# Nanobody design against a Streptomyces peptidase inhibitor I36 protein

Target, a Streptomyces protein of peptidase inhibitor family I36: MAGPATADSSGASAAECPPGGSLCLYEGTDFTGERFTVSSLGPGGVCVSLVDHGWGDRARSAINTHSGHAAMFLNDDCLGGPYQVPGNSSLADFGSFVPKSVWVPAD

Starting nanobody (VHH): QVQLQESGGGTVQPGGSLKLSCSAAPEFSLSRYHVGWFRQAPGQEREFVAGISVRGSSTYYADSVKGRFTISRDNAMNAVYLQMNSVKAEDTAVYYCAAAYPYSKIDDESEYPYWGQGTQVTVSS

The two are predicted to dock like this:
């Protein structure tokens, strides 16, 4: 018997993306697999290195619960882009785009 | 409130060196932005000089300053610097630092929402 969050039984995300100011990156398409969550606290947006967090080249889909656009970038340091995820929206399949960094707005 | 402050301007002889600094109030973290230096000589349009990515991994230079100027940042000190070497008379201008979100073009001044007041650099013999 598997526990309530076993990933080996489905492609569904392990947890919902927190509302009101998160960018949730998923390892699989259609919001499946492991999740990495990015939020900005304070008055401005923030560039976050996915490589520094072990998430370089891993994300394949995203949910953005910020009201503003988030951006994904091909290279670390928010270079090579942007490929945007509109506010309160999602991107179920990044296609050939494989991000190494993201920028999230202040919420 | 966002406030950028340039310092280090002054008079320098041709061939000399000068280091400009751009700092911000503690509540405005430059580590959230890419930063550009722009300059404006009297009667001229403001032009891009140099830019640096958010974490400093990439730098950009106008052709007129390549090999002579070096941009750097120290995010722990909340500052960006422009080292000006081998200066020429045409480098005389007011130098501005500016900050923009990383999704903006680094050399396009219209995409920079945050600006300093400028510091005068004068190259004279």
């Amino acid at each position: 018997m598997a526990g309530p969050a076993t990933a080996d039984s489905s492609g569904a995300s392990a947890a919902e993306c927190p509302p009101g100011g998160s960018l949730c990156l998923y390892e699989g398409t259609d919001f499946t697999g492991e999740r990495f969550t990015v939020s900005s606290l304070g008055p401005g947006g923030v560039c976050v290195s996915l490589v520094d967090h072990g998430w370089g080249d891993r994300a394949r889909s995203a949910i953005n619960t910020h009201s503003g656009h988030a951006a994904m970038f091909l290279n670390d340091d928010c270079l090579g882009g942007p490929y945007q995820v509109p506010g309160n929206s999602s991107l179920a399949d990044f296609g050939s785009f494989v991000p190494k960094s993201v920028w999230v707005p202040a919420d | 409130q966002v406030q950028l402050q340039e310092s280090g301007g002054g008079t320098v002889q041709p061939g000399g060196s000068l280091k400009l600094s751009c700092s911000a109030a503690p509540e405005f973290s430059l580590s959230r932005y890419h930063v550009g230096w722009f300059r404006q000589a009297p009667g001229q349009e403001r032009e891009f000089v140099a830019g640096i990515s958010v974490r400093g991994s990439s730098t950009y230079y106008a052709d007129s300053v390549k090999g002579r100027f070096t941009i750097s940042r120290d995010n722990a000190m909340n500052a960006v610097y422009l080292q000006m070497n081998s200066v020429k008379a045409e480098d005389t201008a007011v130098y501005y630092c500016a900050a923009a979100y990383p999704y903006s073009k680094i050399d396009d001044e219209s995409e920079y929402p945050y600006w300093g007041q400028g510091t005068q650099v004068t190259v004279s013999s």

The site combines strand residues of the target, including C47, F73 and W103, with loops that include S40 to G45 and D76 to L79. At the start, the nanobody's CDR1 meets the first of these loops, CDR2 gathers around target D77, and CDR3 lies against the patch around target W103. Residues are numbered sequentially along each chain, not by an antibody scheme.

All structures and binding effects here are computed, and however believable, none has been measured. Each variant makes one swap in the nanobody and is compared with the working design, the best one up to that point.

## Y33Q

Y33Q in CDR1 is expected to hurt binding. The tyrosine only grazes target G44, and the glutamine variant cannot be placed reliably on the target. So faint a contact does not explain the loss, though the ring may help support CDR1.

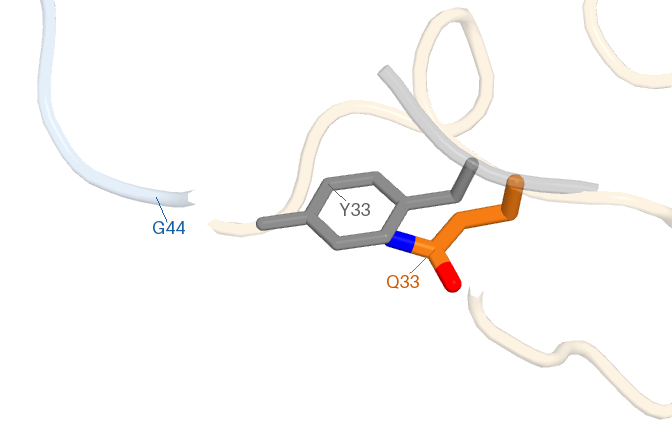
Y33Q near target G44, with the old side chain in gray, the new one in orange and target residues in blue. Dashes in these pictures mark polar contacts in a single prediction; the text counts only contacts that most of the models share.

## R32Y

With R32Y, also in CDR1, predicted binding is reduced. The arginine hydrogen bonds to target S40 and the backbone of L41, G44 and G45, and rests against both glycines. The variant's pose is uncertain, but a tyrosine hydroxyl seems a poor substitute for a guanidinium group that can donate hydrogen bonds in several directions.

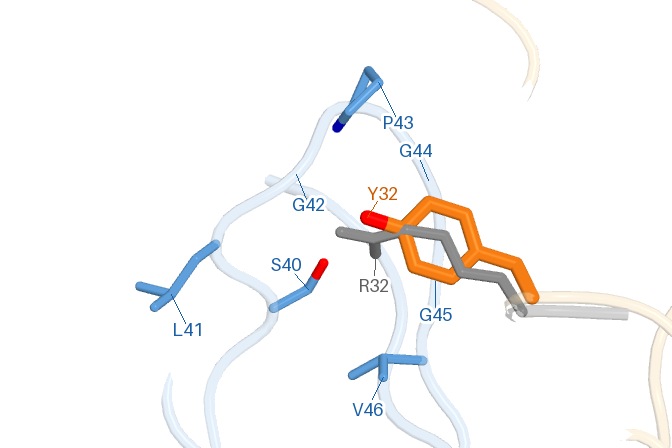
R32Y with target residues S40 to V46.

## Y101F

Predicted binding drops with Y101F in CDR3. The tyrosine lies against target W103, and the variant yields no dependable model of the complex. Phenylalanine keeps the ring, so the hydroxyl appears to matter, although no hydrogen bond to the target accounts for this.

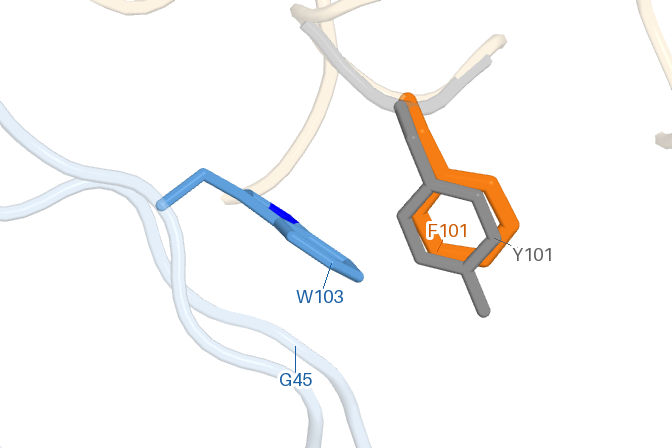
Y101F with target G45 and W103.

## E27S

E27S leaves predicted binding about the same, and the swap is not kept. This CDR1 glutamate only brushes target P43. The variant's placement is uncertain, but the result suggests that the acid contributes little here.

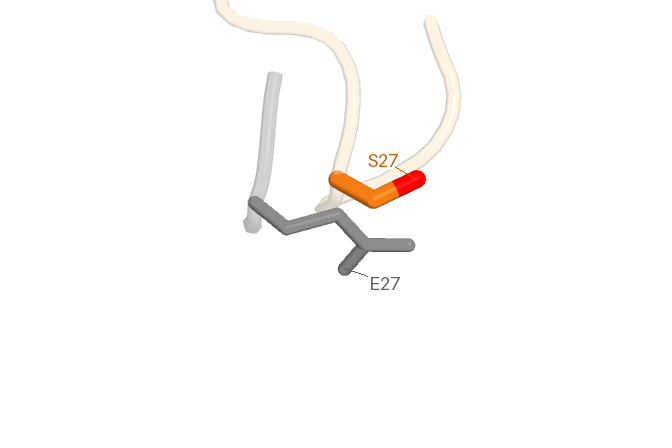
E27S, with no target residue near enough to draw.

## S57D

The CDR2 swap S57D is expected to hurt. The serine sits against target D77 and hydrogen bonds to it through both backbone and side chain. No trustworthy pose emerges for the variant, but aspartate would replace a hydrogen bond donor with a negative charge beside another, a likely source of repulsion.

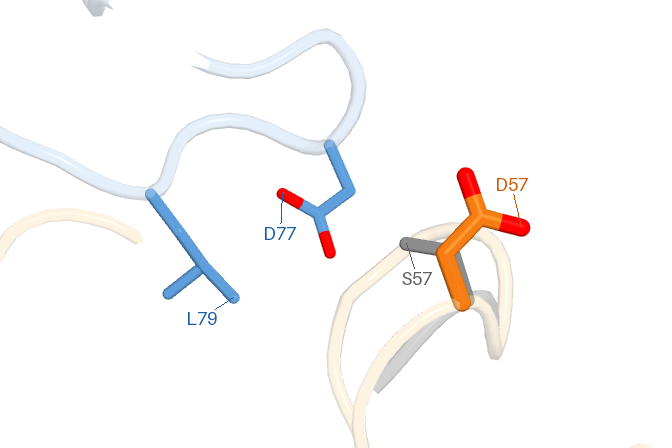
S57D with target D77 and L79.

## Y60H

Predicted binding is essentially unchanged by Y60H, so the tyrosine stays. It makes only glancing contact with target L79 from CDR2, and the histidine's position is unresolved. This edge of the interface seems to tolerate a smaller, more polar ring.

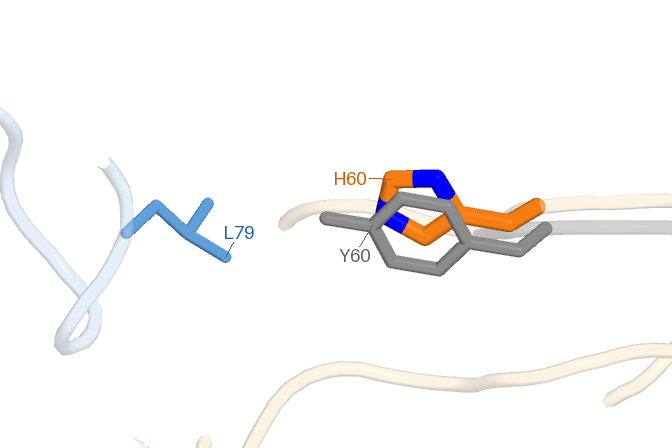
Y60H with target L79.

## R55W

R55W in CDR2 reduces predicted binding. The arginine forms a salt bridge with target D52, leans on D77 and hydrogen bonds to D77 through its backbone. The variant's binding geometry is unclear, but a bulky, neutral tryptophan cannot form the salt bridge and probably suits this acidic surface poorly.

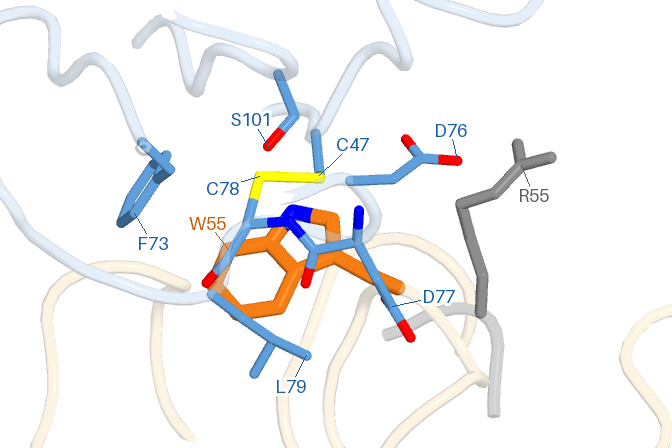
R55W laid onto the earlier design's pose, with target residues including C47, F73 and D76 to L79.

## V54K

V54K is expected to hurt binding. In CDR2, the valine nestles against target C47 while its backbone hydrogen bonds to D77. The lysine variant has no reliable pose. Despite the nearby acid, a long, charged side chain may be hard to fit where a short, branched one sits.

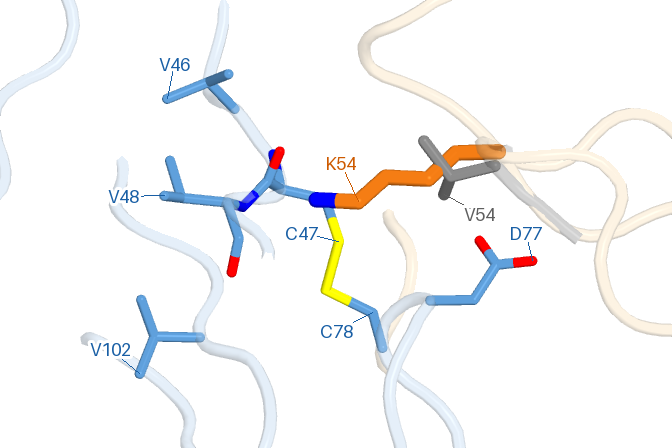
V54K laid onto the earlier design's pose, with target residues including V46, C47, D77 and C78.

## S58D

Under S58D, predicted binding falls, and the starting sequence remains the working design. This CDR2 serine just skims target D77 and L79. The variant cannot be positioned with confidence, but a larger, negative side chain near target D76 and D77 is plausibly unwelcome.

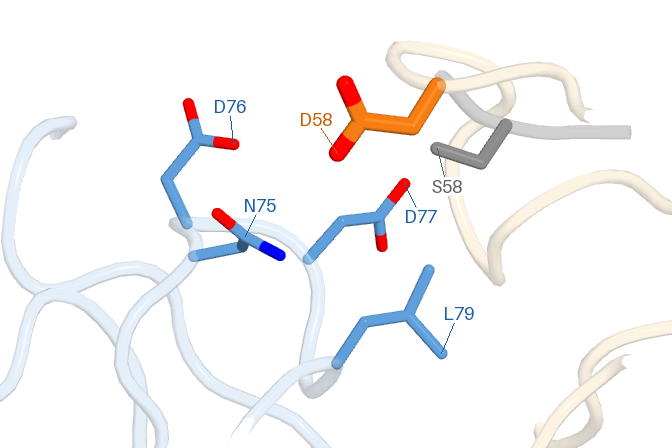
S58D with target N75, D76, D77 and L79.

## A100I

A100I in CDR3 greatly improves predicted binding, and this variant becomes the working design. Neither alanine nor isoleucine has a lasting contact with the target. Elsewhere, nanobody V54 gains contact with target D77, and nanobody Y103 with target H69. The benefit therefore looks indirect: the larger hydrophobic side chain may fill space within the nanobody and steady its binding loops.

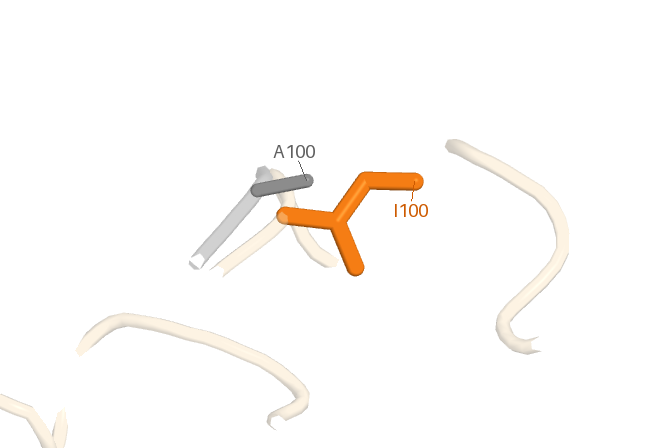
A100I, with no target residue within drawing range.

## E111Y

E111Y is expected to hurt a great deal. Neither side chain at this CDR3 position consistently reaches the target, so interface contacts leave the result unexplained. The glutamate may help maintain the loop's shape.

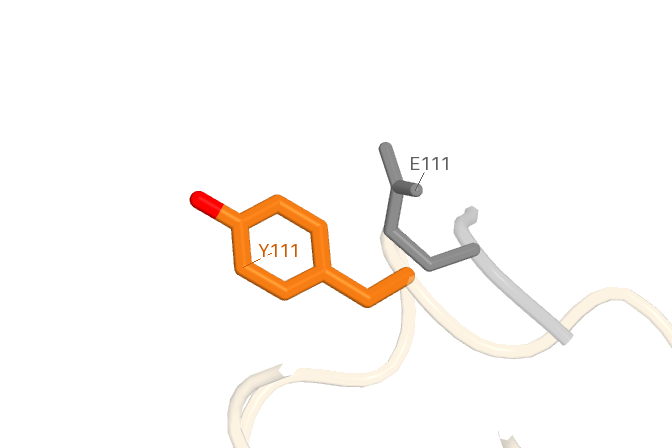
E111Y, with no target residue close enough to show.

## Y101M

Predicted binding is reduced with Y101M. Methionine touches target W103 as the tyrosine does, and nanobody R32 picks up a contact with target P4. Since phenylalanine also falls short, hydrophobic contact alone seems insufficient, and the position may need both ring and hydroxyl.

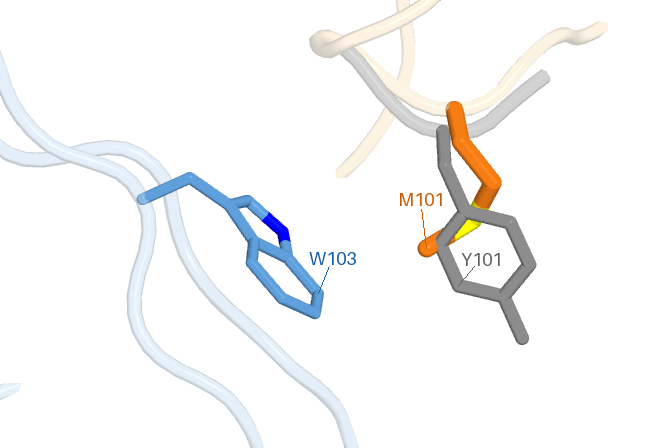
Y101M with target W103.

## S58G

S58G is expected to help, and it joins A100I in the working design. Glycine, like serine, is only marginally in touch with target D77 and L79, so no new contact explains the gain. Its backbone freedom may ease the CDR2 turn around D77, which would also fit the poorer result with aspartate.

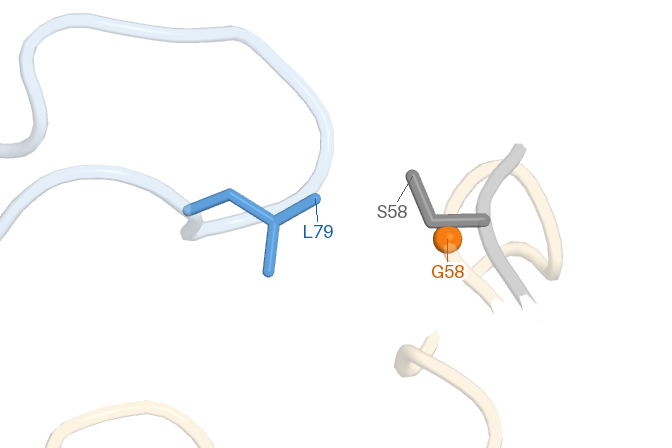
S58G with target L79.

## V54T

V54T makes little difference to predicted binding and is not carried forward. Threonine keeps the backbone hydrogen bond to target D77 and adds a side-chain one, but gives up valine's packing with C47 and D77. Nanobody R55 also loses a salt bridge that it makes with target D76 in the working design. Gains and losses may cancel, and the contrast with lysine suggests that compact shape matters here.

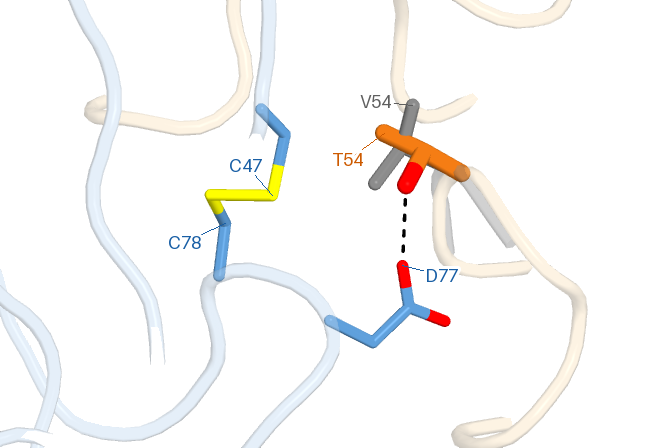
V54T with target C47, D77 and C78.

## Y103D

Predicted binding is sharply reduced by Y103D in CDR3. The tyrosine spans target H69, P82 and W103. Aspartate still touches H69 and W103, and hydrogen bonds to H69, but no longer reaches P82. Nanobody H34 also gains packing and a hydrogen bond with target C78. These additions apparently cannot make up for replacing a broad ring with a small charge on a largely nonpolar patch.

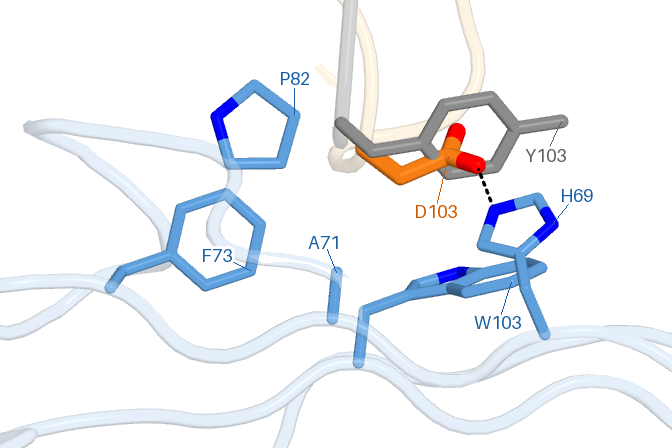
Y103D with target H69, A71, F73, P82 and W103.

## S57P

S57P is expected to hurt badly. Proline still touches target D77 but, lacking both a hydroxyl and a backbone NH, loses the serine's hydrogen bonds. Nanobody V54 and G56 lose their backbone bonds to D77 too, suggesting a distorted turn. Together with S57D, this points to a need for hydrogen bond donors facing the acid.

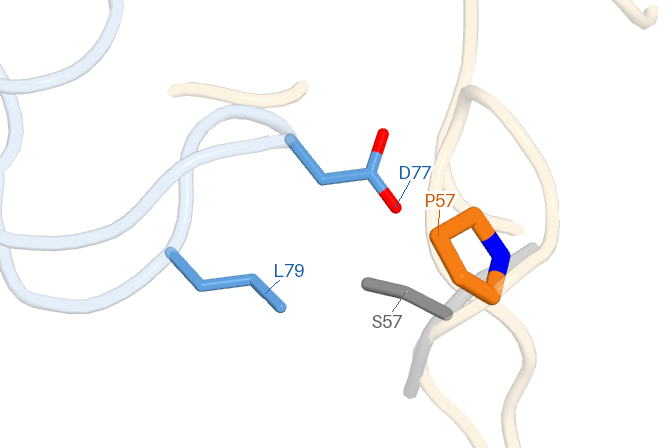
S57P with target D77 and L79.

## R55K

With R55K, predicted binding is improved, and the working design takes on this swap alongside A100I and S58G. Lysine keeps the salt bridges to target D52 and D76, along with the packing and backbone hydrogen bond to D77. The arginine's hydrogen bond to target S49 disappears, as does the packing of nanobody V54 against D77, so the contacts do not account for the gain. Given the tryptophan result, positive charge seems important, and the slimmer lysine may deliver it more comfortably.

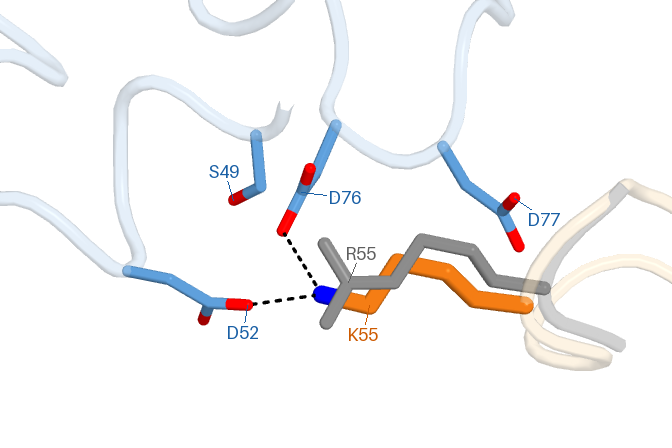
R55K with target S49, D52, D76 and D77.

## H34W

H34W in CDR1 brings a large drop in predicted binding. In the working design, the histidine hydrogen bonds to the backbone of target C78, whereas tryptophan hardly meets that residue. Nanobody Y101, P102 and Y103 gain contacts with target G44, C47 and A71, respectively, but nanobody R32 loses its bonds to S40 and L41 and its packing with G44. The larger ring probably shifts the interface at the expense of CDR1's hold.

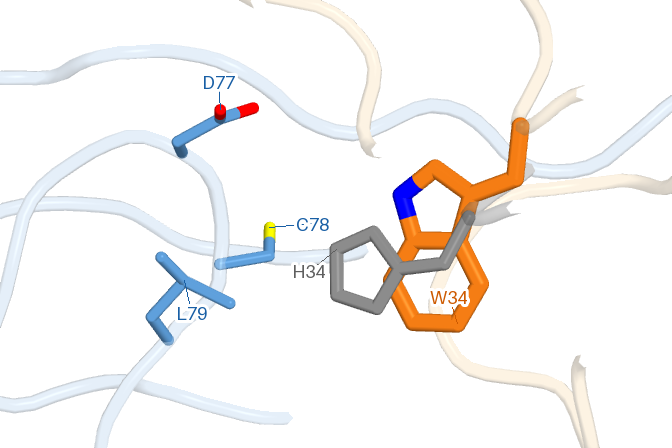
H34W with target D77, C78 and L79.

## R32E

R32E is expected to hurt severely, and the working design stands. Glutamate stays against target G44 but loses all of the arginine's hydrogen bonds to that loop. Nanobody V54 also loses its backbone bond to target D77, and K55 its salt bridges to D52 and D76, while Y60 gains contact with L79. As with tyrosine, the likely problem is the missing guanidinium donors, here compounded by a negative charge on an acidic target.

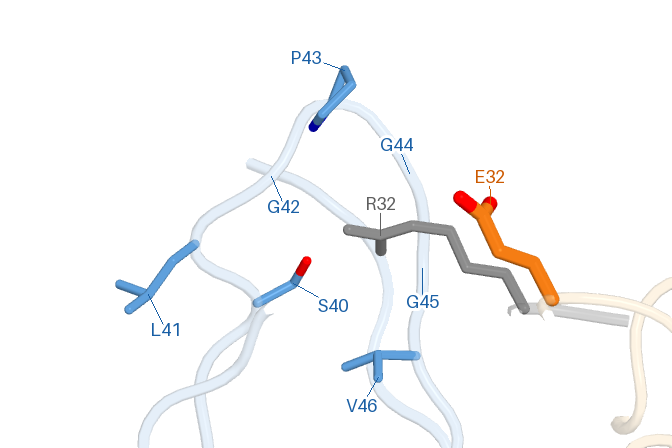
R32E with target residues S40 to V46.

## The resulting design

The best design overall carries R55K, S58G and A100I. Its predicted binding is far better than that of the start, and its interface is modelled with confidence.

Final nanobody: QVQLQESGGGTVQPGGSLKLSCSAAPEFSLSRYHVGWFRQAPGQEREFVAGISVKGSGTYYADSVKGRFTISRDNAMNAVYLQMNSVKAEDTAVYYCAAIYPYSKIDDESEYPYWGQGTQVTVSS

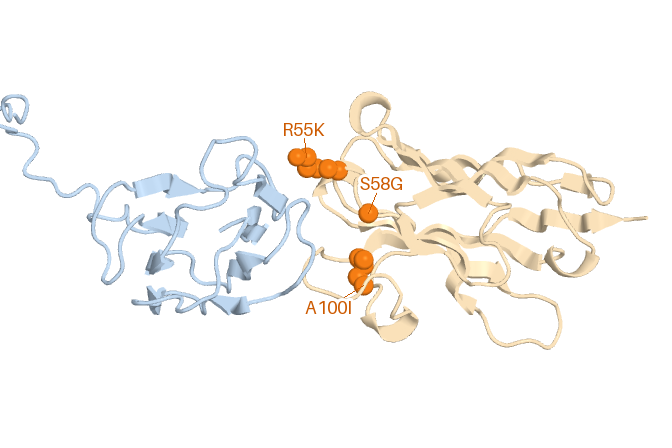
The whole final complex, with the target in pale blue, the nanobody in pale orange and the side chains that differ from the start as orange spheres.

## What this target wants from a binder

In CDR1, the predictions favor arginine at position 32, bonding to the target's S40 to G45 loop, and histidine at 34, reaching the backbone of target C78. Tyrosine is preferred to glutamine at 33.

In CDR2, they favor a turn that surrounds target D77 with hydrogen bonds, from the side chains of S53 and S57 and the backbone of positions 54 to 57. Position 54 suits a compact valine or threonine. Position 55 suits a positive charge for target D52 and D76, with lysine ahead of arginine, and glycine does best of the residues tried at 58.

In CDR3, the modelled interface rests on Y101, P102 and Y103 around target W103, and both tyrosines outperform their replacements. Isoleucine at 100 and glutamate at 111 are favored without steady contact with the target, so residues behind the interface deserve attention too.

The predictions argue against acids at 32, 57, 58 and 103, proline at 57, lysine at 54, and bulky aromatics at 32, 34, 55 and 111. New contacts alone are a poor guide, since several variants gain them while predicted binding falls.